The target is a lipocalin-like domain-containing protein.

Target sequence: MKHIITISIIILTSCVGLKNVSNELAGKWECYHKELEDGTTKSTDLFSGEEFEYSCDGLIIELKSDFTGSESIGGITFEYKKNDSILNLGNRNYVIEKLTKTELVIRDYDSDGTNLSNFRQKFKKIE

Starting minibinder sequence: DLEELLELVDKLEEEVEDVEDSGPDDPEEARKKLIEINRELFKAIKIYDRYREFSDDDEILKKIEKKLKRIIKRVKELVEEISEMLQ

This is the structural model for those sequences.
Amino acid sequence: MKHIITISIIILTSCVGLKNVSNELAGKWECYHKELEDGTTKSTDLFSGEEFEYSCDGLIIELKSDFTGSESIGGITFEYKKNDSILNLGNRNYVIEKLTKTELVIRDYDSDGTNLSNFRQKFKKIE
Amino acid sequence: DLEELLELVDKLEEEVEDVEDSGPDDPEEARKKLIEINRELFKAIKIYDRYREFSDDDEILKKIEKKLKRIIKRVKELVEEISEMLQ
């Protein structure tokens, strides 16, 4: 009665390999969750104690099959590329933690340790 | 734009310095100023986070990052000091 362990092993080995298309990233991706790298979801006002959730602020990223993209907040266009688990979007690198046909999870890649904060952002594909 | 963000951050740094200098003389007024500084600091951090993701001006962003880290530390220390004075 250890069905959960068996299911997770099958999912790990089959989902990514069977859908090996070069444009898995192509599409429109809507951010639905933003947190700090350590999982913290809220910042706290020092005086009031009021909590403010980290917000995606309606961010949508469109990634086109020609390796260009755009984002919805500032209307900025960029080129993108993927090398193994590293996703480059314009000037920034991210670690891909999850990529399926419907979900993309990326974490800030802070190679020089200079970022003010390191976030994880979770996206769902929309059409 | 990033130049406007840098100006906002420089203003915040100046406002923090003013509270550091005058706060012991009037801690109630310092507390009111810190509440407003913290609110503006939160806004500046949100603006910075958006530019950091997609901007191609790395030098100005690095400068803003350094200043914001310093301001955050100084504000936290001031909040603790002023709160203790008001107990």
């Amino acid at each position: 009665m250890k069905h959960i362990i068996t299911i997770s092993i099958i999912i790990l080995t089959s989902c990514v390999g069977l859908k090996n298309v070069s444009n898995e990233l192509a599409g429109k991706w809507e951010c639905y969750h933003k947190e700090l790298e350590d999982g913290t979801t809220k910042s706290t006002d020092l005086f009031s104690g009021e909590e403010f959730e980290y917000s995606c602020d309606g961010l949508i990223i469109e990634l086109k099959s020609d390796f260009t993209g755009s984002e919805s907040i500032g209307g900025i266009t960029f080129e993108y590329k993927k090398n193994d688990s590293i996703l480059n979007l314009g000037n920034r690198n991210y670690v891909i933690e999850k990529l399926t046909k419907t979900e993309l999870v990326i974490r800030d890649y802070d190679s020089d340790g200079t970022n003010l904060s390191n976030f994880r952002q979770k996206f769902k594909k929309i059409e | 734009d990033l130049e406007e963000l840098l100006e906002l951050v420089d203003k915040l740094e100046e406002e923090v310095e003013d509270v550091e200098d005058s706060g012991p003389d009037d801690p109630e007024e310092a507390r009111k100023k810190l509440i407003e500084i913290n609110r503006e600091l939160f806004k500046a951090i949100k603006i910075y986070d958006r530019y950091r993701e997609f901007s191609d001006d790395d030098e100005i962003l690095k400068k803003i990052e350094k200043k914001l880290k310093r301001i955050i530390k100084r504000v936290k220390e001031l909040v603790e000091e002023i709160s203790e004075m008001l107990q």

Every structure here, and every gain, loss or lack of change in binding, is computed rather than measured.

The first variant changes binder Arg31 to Gln, Glu53 to Asp, Lys62 to Arg and Glu65 to Gln, and computed binding stays about level. Gln31 still rests on target Phe47. The shorter Asp53 keeps a hydrogen bond to target Tyr94 but loses the one to Gln121. Arg62 gives up a salt bridge to target Asp112, while Gln65 gains a hydrogen bond to the backbone of target Thr114. These changes may offset each other. The starting design remains the incumbent, the best design so far and the base for the next variant.

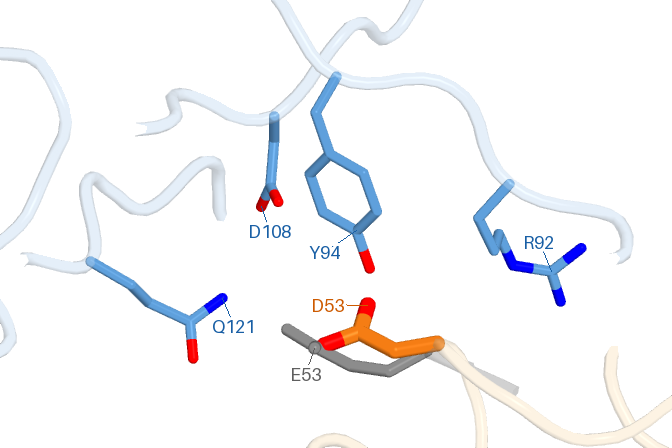
Binder Glu53 to Asp beside target Arg92, Tyr94, Asp108 and Gln121, with the old side chain gray, the new one orange and the target residues blue. Here and below, any dashes link polar atoms that lie close in one sampled model; the text follows the consensus of the predictions, so the two can differ.

Binder Arg52 to Leu with Lys69 to Leu is disfavored by the calculation. In the incumbent, Arg52 forms a salt bridge with target Asp108, and Lys69 hydrogen-bonds to the backbone of target Thr114 while lying against Leu116. A leucine side chain can make neither polar interaction, which may matter, but the variant has no reliable pose in which to check this.

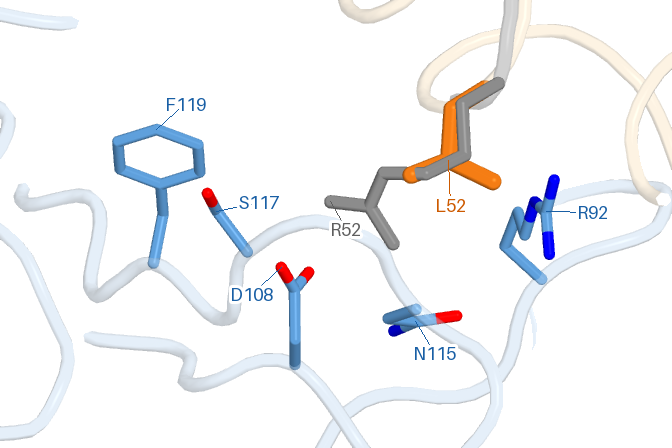
Binder Arg52 to Leu, overlaid on the incumbent's pose, near target Arg92, Asp108 and Asn115.

For binder Phe42 to Tyr with Leu68 to Gly, the predicted effect is negative. Phe42, in the second helix, originally touches target Phe52, and Leu68, in the third, touches target Leu116. Glycine removes a nonpolar side chain and tends to weaken helices, so it is a plausible cause, although the new complex is too uncertain to inspect.

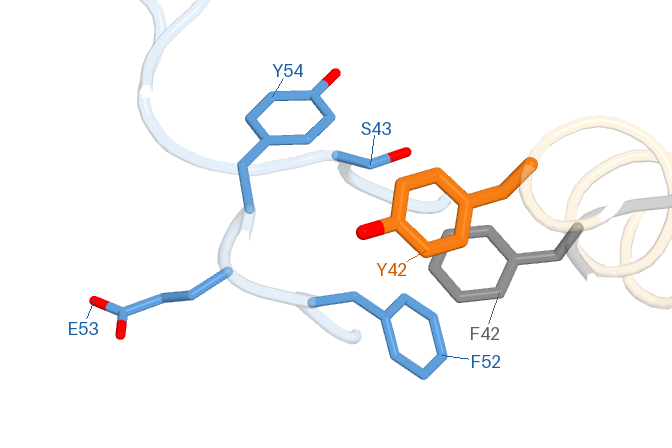
Binder Phe42 to Tyr beside target Ser43, Phe52, Glu53 and Tyr54.

Changing binder Ile35 to Asn, Phe42 to Leu, Lys46 to Arg and Phe54 to Met is predicted to destabilize the complex. The incumbent sets Ile35 against target Phe47, Phe42 against target Phe52, and Phe54 among target Glu71, Ile76, Phe78 and Leu89. Disturbing several hydrophobic contacts at once probably costs packing, but the variant cannot be placed with confidence.

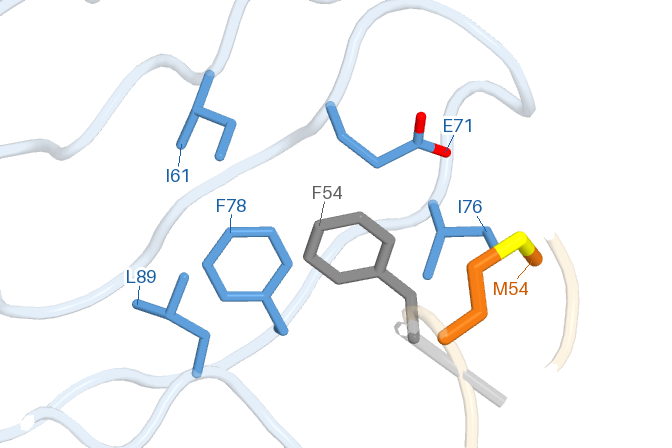
Binder Phe54 to Met, overlaid on the incumbent's pose, among target Ile61, Ile76, Phe78 and Leu89.

With binder Lys46 to Arg, Asp56 to Gln, Glu65 to Trp and Ile72 to Ala, computed binding goes down. All four original residues only graze the target, and the variant has no dependable pose, so the contacts do not explain the loss.

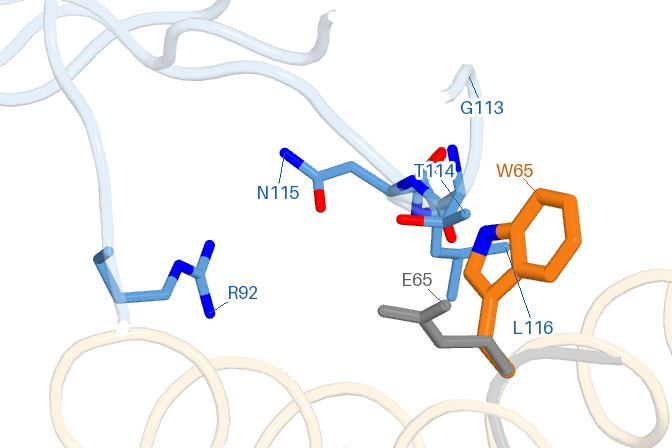
Binder Glu65 to Trp near target Arg92, Thr114, Asn115 and Leu116.

Binder Lys69 to Arg, made alone, is disfavored by the calculation. The charge is conserved, yet the binder is no longer confidently positioned. One inference is that lysine's slender chain and terminal amine suit target Leu116 and the Thr114 backbone better than a broad guanidinium group does. A need for lysine here would also fit the earlier result with leucine.

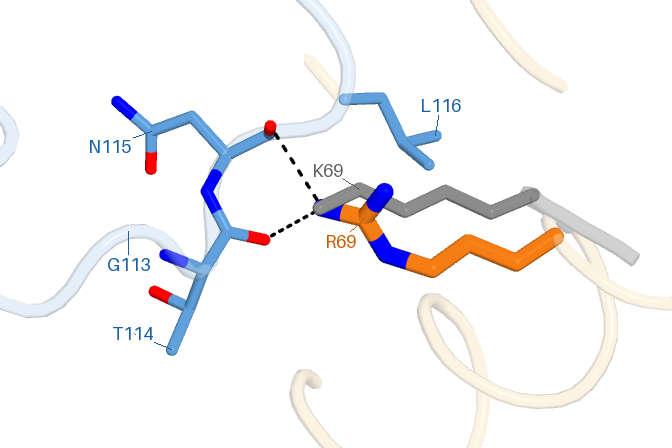
Binder Lys69 to Arg beside target Gly113, Thr114, Asn115 and Leu116.

Binder Arg31 to Lys with Leu34 to His is predicted to stabilize the complex greatly. Both positions lie against target Phe47 before and after, and the differences appear further along the second helix. Binder Ile35 now reaches target Ser48, and binder Arg39 forms a salt bridge with target Glu50. Target Asp108 loses both its salt bridge to binder Arg52 and its unfavorable closeness to binder Glu53. The helix may be seated better, though neither edit can be credited alone. This variant becomes the incumbent.

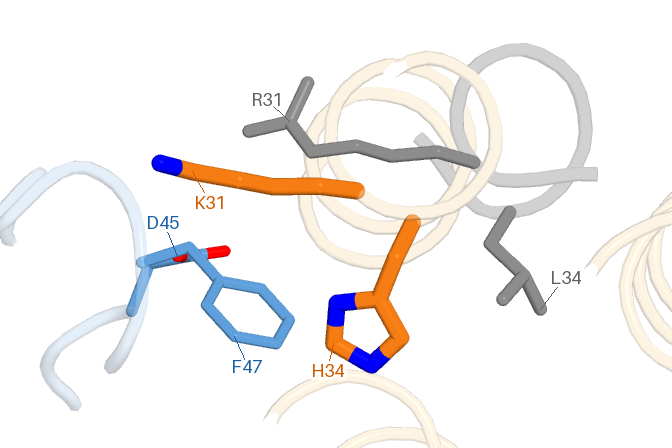
Binder Leu34 to His and Arg31 to Lys beside target Asp45 and Phe47.

Computed binding goes down for binder Phe42 to Ile with Phe54 to Val. Ile42 keeps target Phe52 but loses target Tyr54. Where Phe54 spans target Leu59, Ile61, Glu71, Ile76 and Phe78, valine reaches only Ile76. The smaller, branched side chains seem unable to cover the surfaces that the rings do.

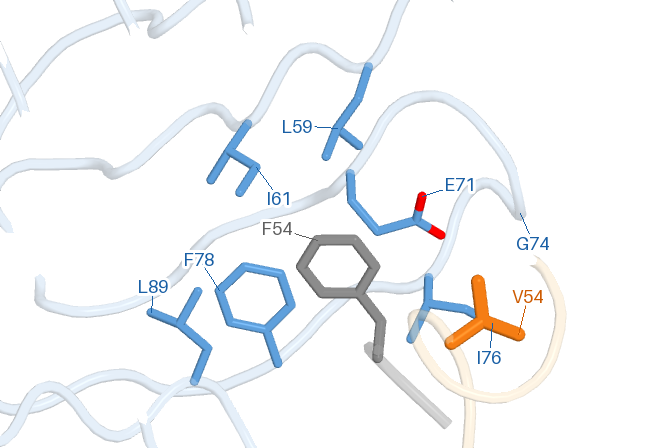
Binder Phe54 to Val among target Leu59, Ile61, Glu71, Ile76 and Phe78.

For binder Arg52 to Ile with Glu65 to Ser, the predicted effect is neutral. Ile52 removes a positive charge from beside target Arg92, but it also forfeits a hydrogen bond to Asn115 and makes little contact. Ser65 gains a hydrogen bond to the backbone of target Thr114. The trade appears even, and neither edit is kept.

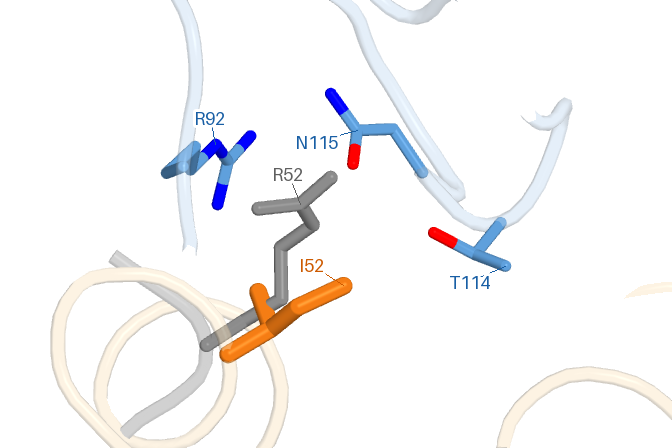
Binder Arg52 to Ile near target Arg92, Thr114 and Asn115.

Binder Asn38 to Glu, Lys46 to Arg, Leu68 to Tyr and Ser83 to Ala are together strongly disfavored by the calculation. In the incumbent, Asn38 hydrogen-bonds to target Asp45, Lys46 pairs with target Asp57, and Leu68 meets target Leu116. Glu38 would put one carboxylate next to another, so repulsion is a reasonable suspect. With four edits and no trustworthy pose, the cause stays open.

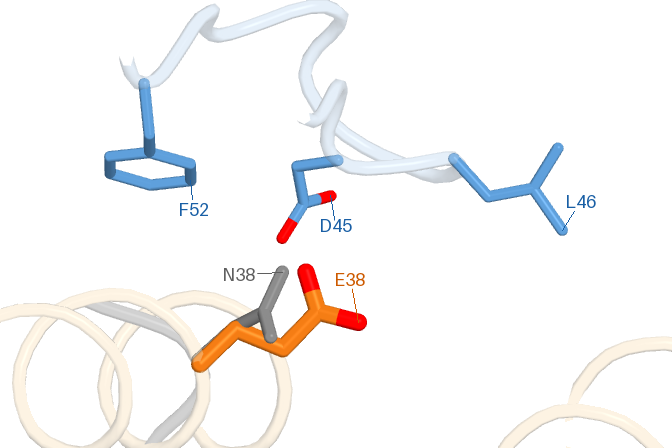
Binder Asn38 to Glu, overlaid on the incumbent's pose, beside target Asp45, Leu46 and Phe52.

Binder Arg39 to Lys leaves computed binding essentially unchanged. Either side chain forms a salt bridge with target Glu50 and lies against Phe52, which suggests that a long, positively charged residue of either kind serves. The incumbent keeps its arginine.

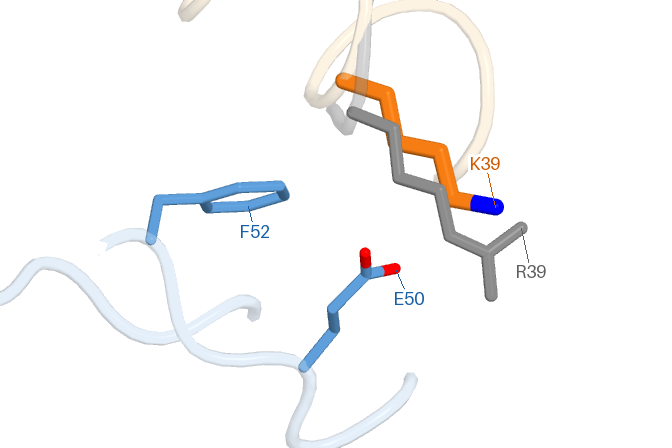
Binder Arg39 to Lys beside target Glu50 and Phe52.

With binder Lys46 to Met, computed binding goes up. A salt bridge to target Asp57 is exchanged for packing against target Tyr54 and Phe119. Methionine is flexible and nonpolar, and probably fits beside these rings without the cost of stripping water from a charge. The edit is carried forward.

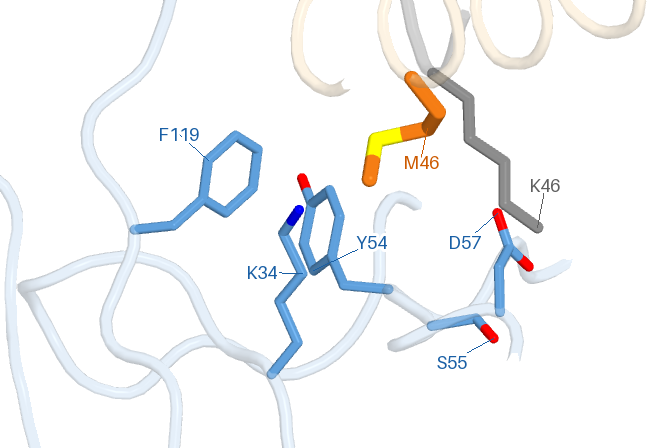
Binder Lys46 to Met among target Lys34, Tyr54, Asp57 and Phe119.

Binder Arg50 to His with Glu53 to Gln is favored by the calculation. Arg50 sits near the like charge of target Lys34, whereas His50 hydrogen-bonds to target Glu71 and keeps the contact with Ile73. Gln53 retains the hydrogen bonds to target Tyr94 and Gln121 using a neutral amide, and binder Tyr51 gains contact with target Ile76. Shedding charge while still hydrogen-bonding may be the benefit. Both edits enter the incumbent.

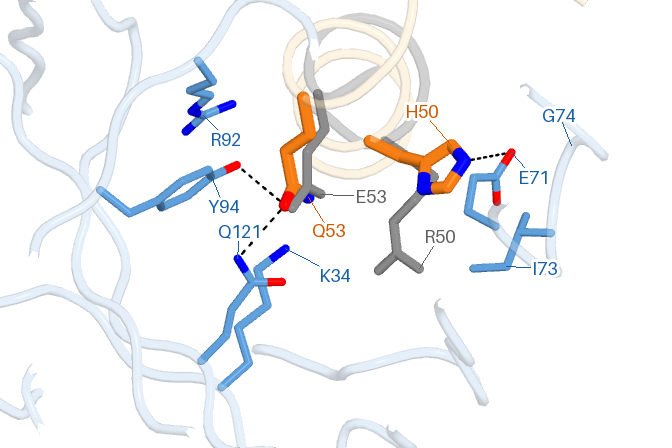
Binder Glu53 to Gln and Arg50 to His among target Lys34, Glu71, Ile73, Tyr94 and Gln121.

Binder Arg39 to Lys is tried again on this new background, and the predicted effect is neutral. The contacts with target Glu50 and Phe52 persist. Binder Lys69 recovers its hydrogen bond to the target Thr114 backbone, lost in the previous step, but the incumbent stands.

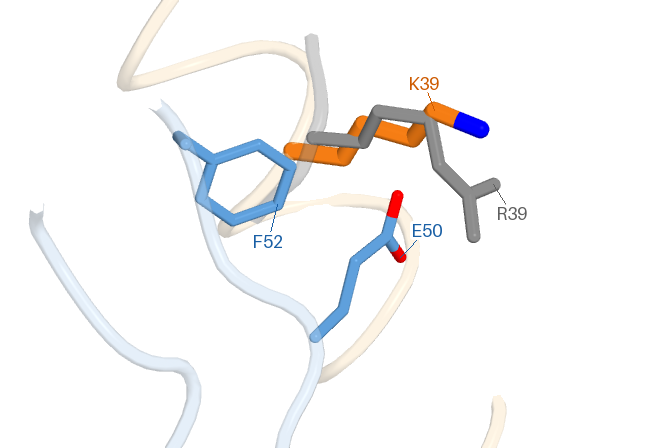
Binder Arg39 to Lys with target Glu50 and Phe52.

Changing binder Glu7 to Gly, Asn38 to Gln, Arg39 to Lys and Arg52 to Asp is predicted to stabilize the complex. Asp52 turns a like-charge approach to target Arg92 into a salt bridge and also hydrogen-bonds to Asn91. The longer Gln38 keeps the bond to target Asp45 and reaches the backbone of Leu46. These two edits are the likeliest contributors, since position 7 has no lasting target contact and Lys39 is neutral alone, but neither is isolated. All four are kept.

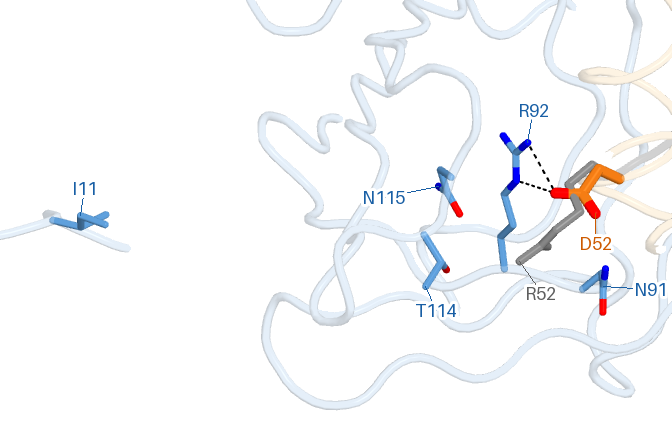
Binder Arg52 to Asp near target Asn91, Arg92, Thr114 and Asn115.

For binder Gln53 to Met, the predicted effect is negative. Methionine touches target Tyr94 and Gln121 but does not hydrogen-bond to them, and binder positions 52 and 53 both lose their bonds to target Asn91. This site appears to need a polar group as well as a side chain that fills the space.

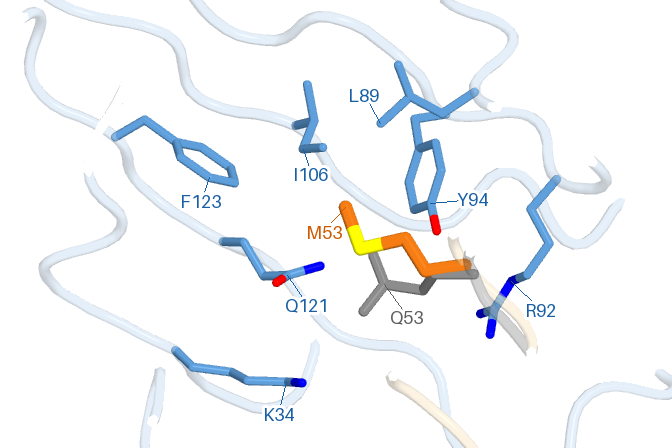
Binder Gln53 to Met among target Arg92, Tyr94 and Gln121.

Binder Lys39 to Tyr, Phe42 to Tyr, Ile45 to Phe and Glu65 to Arg together make little difference to computed binding. Tyr42 adds a hydrogen bond to the backbone of target Glu53, and Phe45 extends from target Leu116 to Ser117 and Phe119. Against this, Tyr39 loses the salt bridge to target Glu50, binder Met46 loses target Phe119, and binder Lys69 loses its bond to target Thr114. Gains and losses plausibly cancel, and nothing is kept. That Tyr42 is tolerated here adds to the suspicion that glycine at position 68 caused the earlier loss.

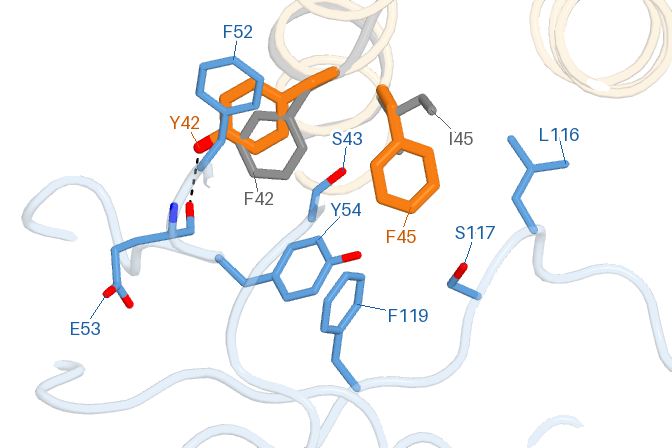
Binder Phe42 to Tyr and Ile45 to Phe near target Phe52, Glu53, Leu116 and Phe119.

Binder His50 to Asn with Gln53 to Ile is predicted to destabilize the complex. Asn50 still touches target Ile73 but no longer bonds to Glu71. Ile53 keeps backbone bonding to target Asn91, yet cannot hydrogen-bond to Tyr94 or Gln121. This agrees with the methionine result at position 53, although either edit could contribute.

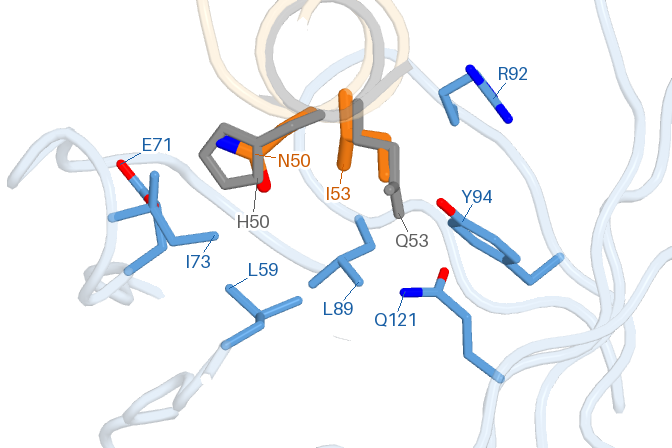
Binder Gln53 to Ile and His50 to Asn among target Glu71, Ile73, Tyr94 and Gln121.

With binder Lys11 to Asp and His34 to Gly, computed binding holds about steady. Position 11, in the first helix, has no persistent target contact either way. Gly34 only brushes target Phe47, so the histidine's packing seems dispensable here, even though it arrived as part of a large predicted gain. Neither edit is adopted.

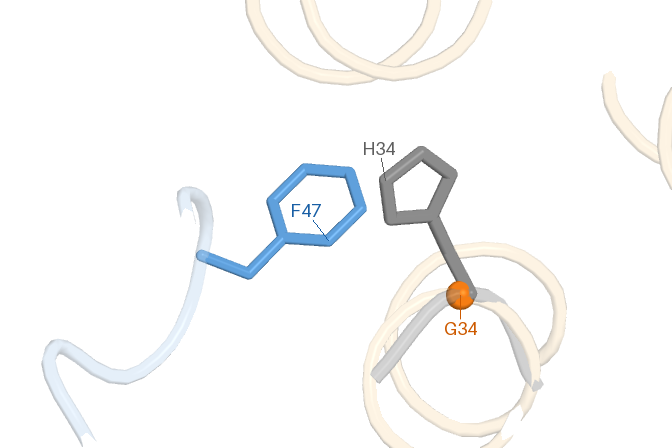
Binder His34 to Gly beside target Phe47.

The best design overall carries Glu7 to Gly, Arg31 to Lys, Leu34 to His, Asn38 to Gln, Arg39 to Lys, Lys46 to Met, Arg50 to His, Arg52 to Asp and Glu53 to Gln. The calculation strongly favors it over the start and models its interface with confidence.

Final sequence: DLEELLGLVDKLEEEVEDVEDSGPDDPEEAKKKHIEIQKELFKAIMIYDHYDQFSDDDEILKKIEKKLKRIIKRVKELVEEISEMLQ

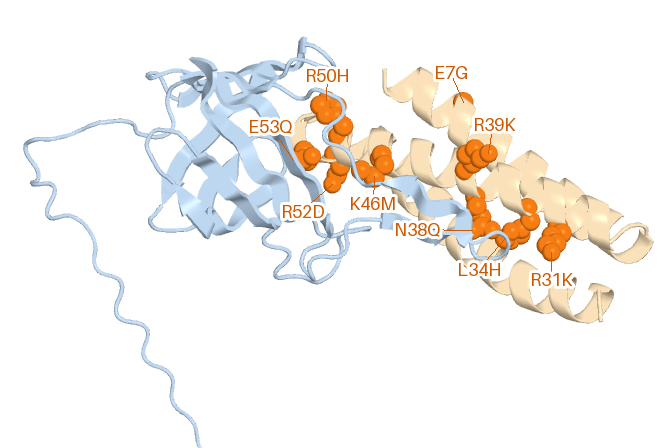
The whole final complex, with the target pale blue, the binder pale orange and the side chains that differ from the start as orange spheres.

Against this target, the predictions favor a binder whose second helix carries most of the interface. Its nonpolar contacts are Ile35 on target Phe47, an aromatic ring at position 42 on target Phe52, Met46 against target Tyr54 and Phe119, and Phe54 in the patch around target Ile76 and Phe78. The third helix supports these with Leu68 and Lys69 on target Leu116. Lys31 with His34 is favored beside target Phe47, although position 34 also tolerates glycine.

The favored polar residues complement their neighbors: a neutral amide at position 38 for target Asp45, lysine or arginine at 39 for target Glu50, histidine at 50 for target Glu71, aspartate at 52 for target Arg92, and glutamine at 53 for target Tyr94 and Gln121.

Single edits give the firmest predictions, favoring methionine over lysine at binder position 46, glutamine over methionine at 53, and lysine over arginine at 69. Combined edits suggest, less certainly, avoiding smaller aliphatic side chains at 42 and 54, an acid at 38, and replacement of Leu68.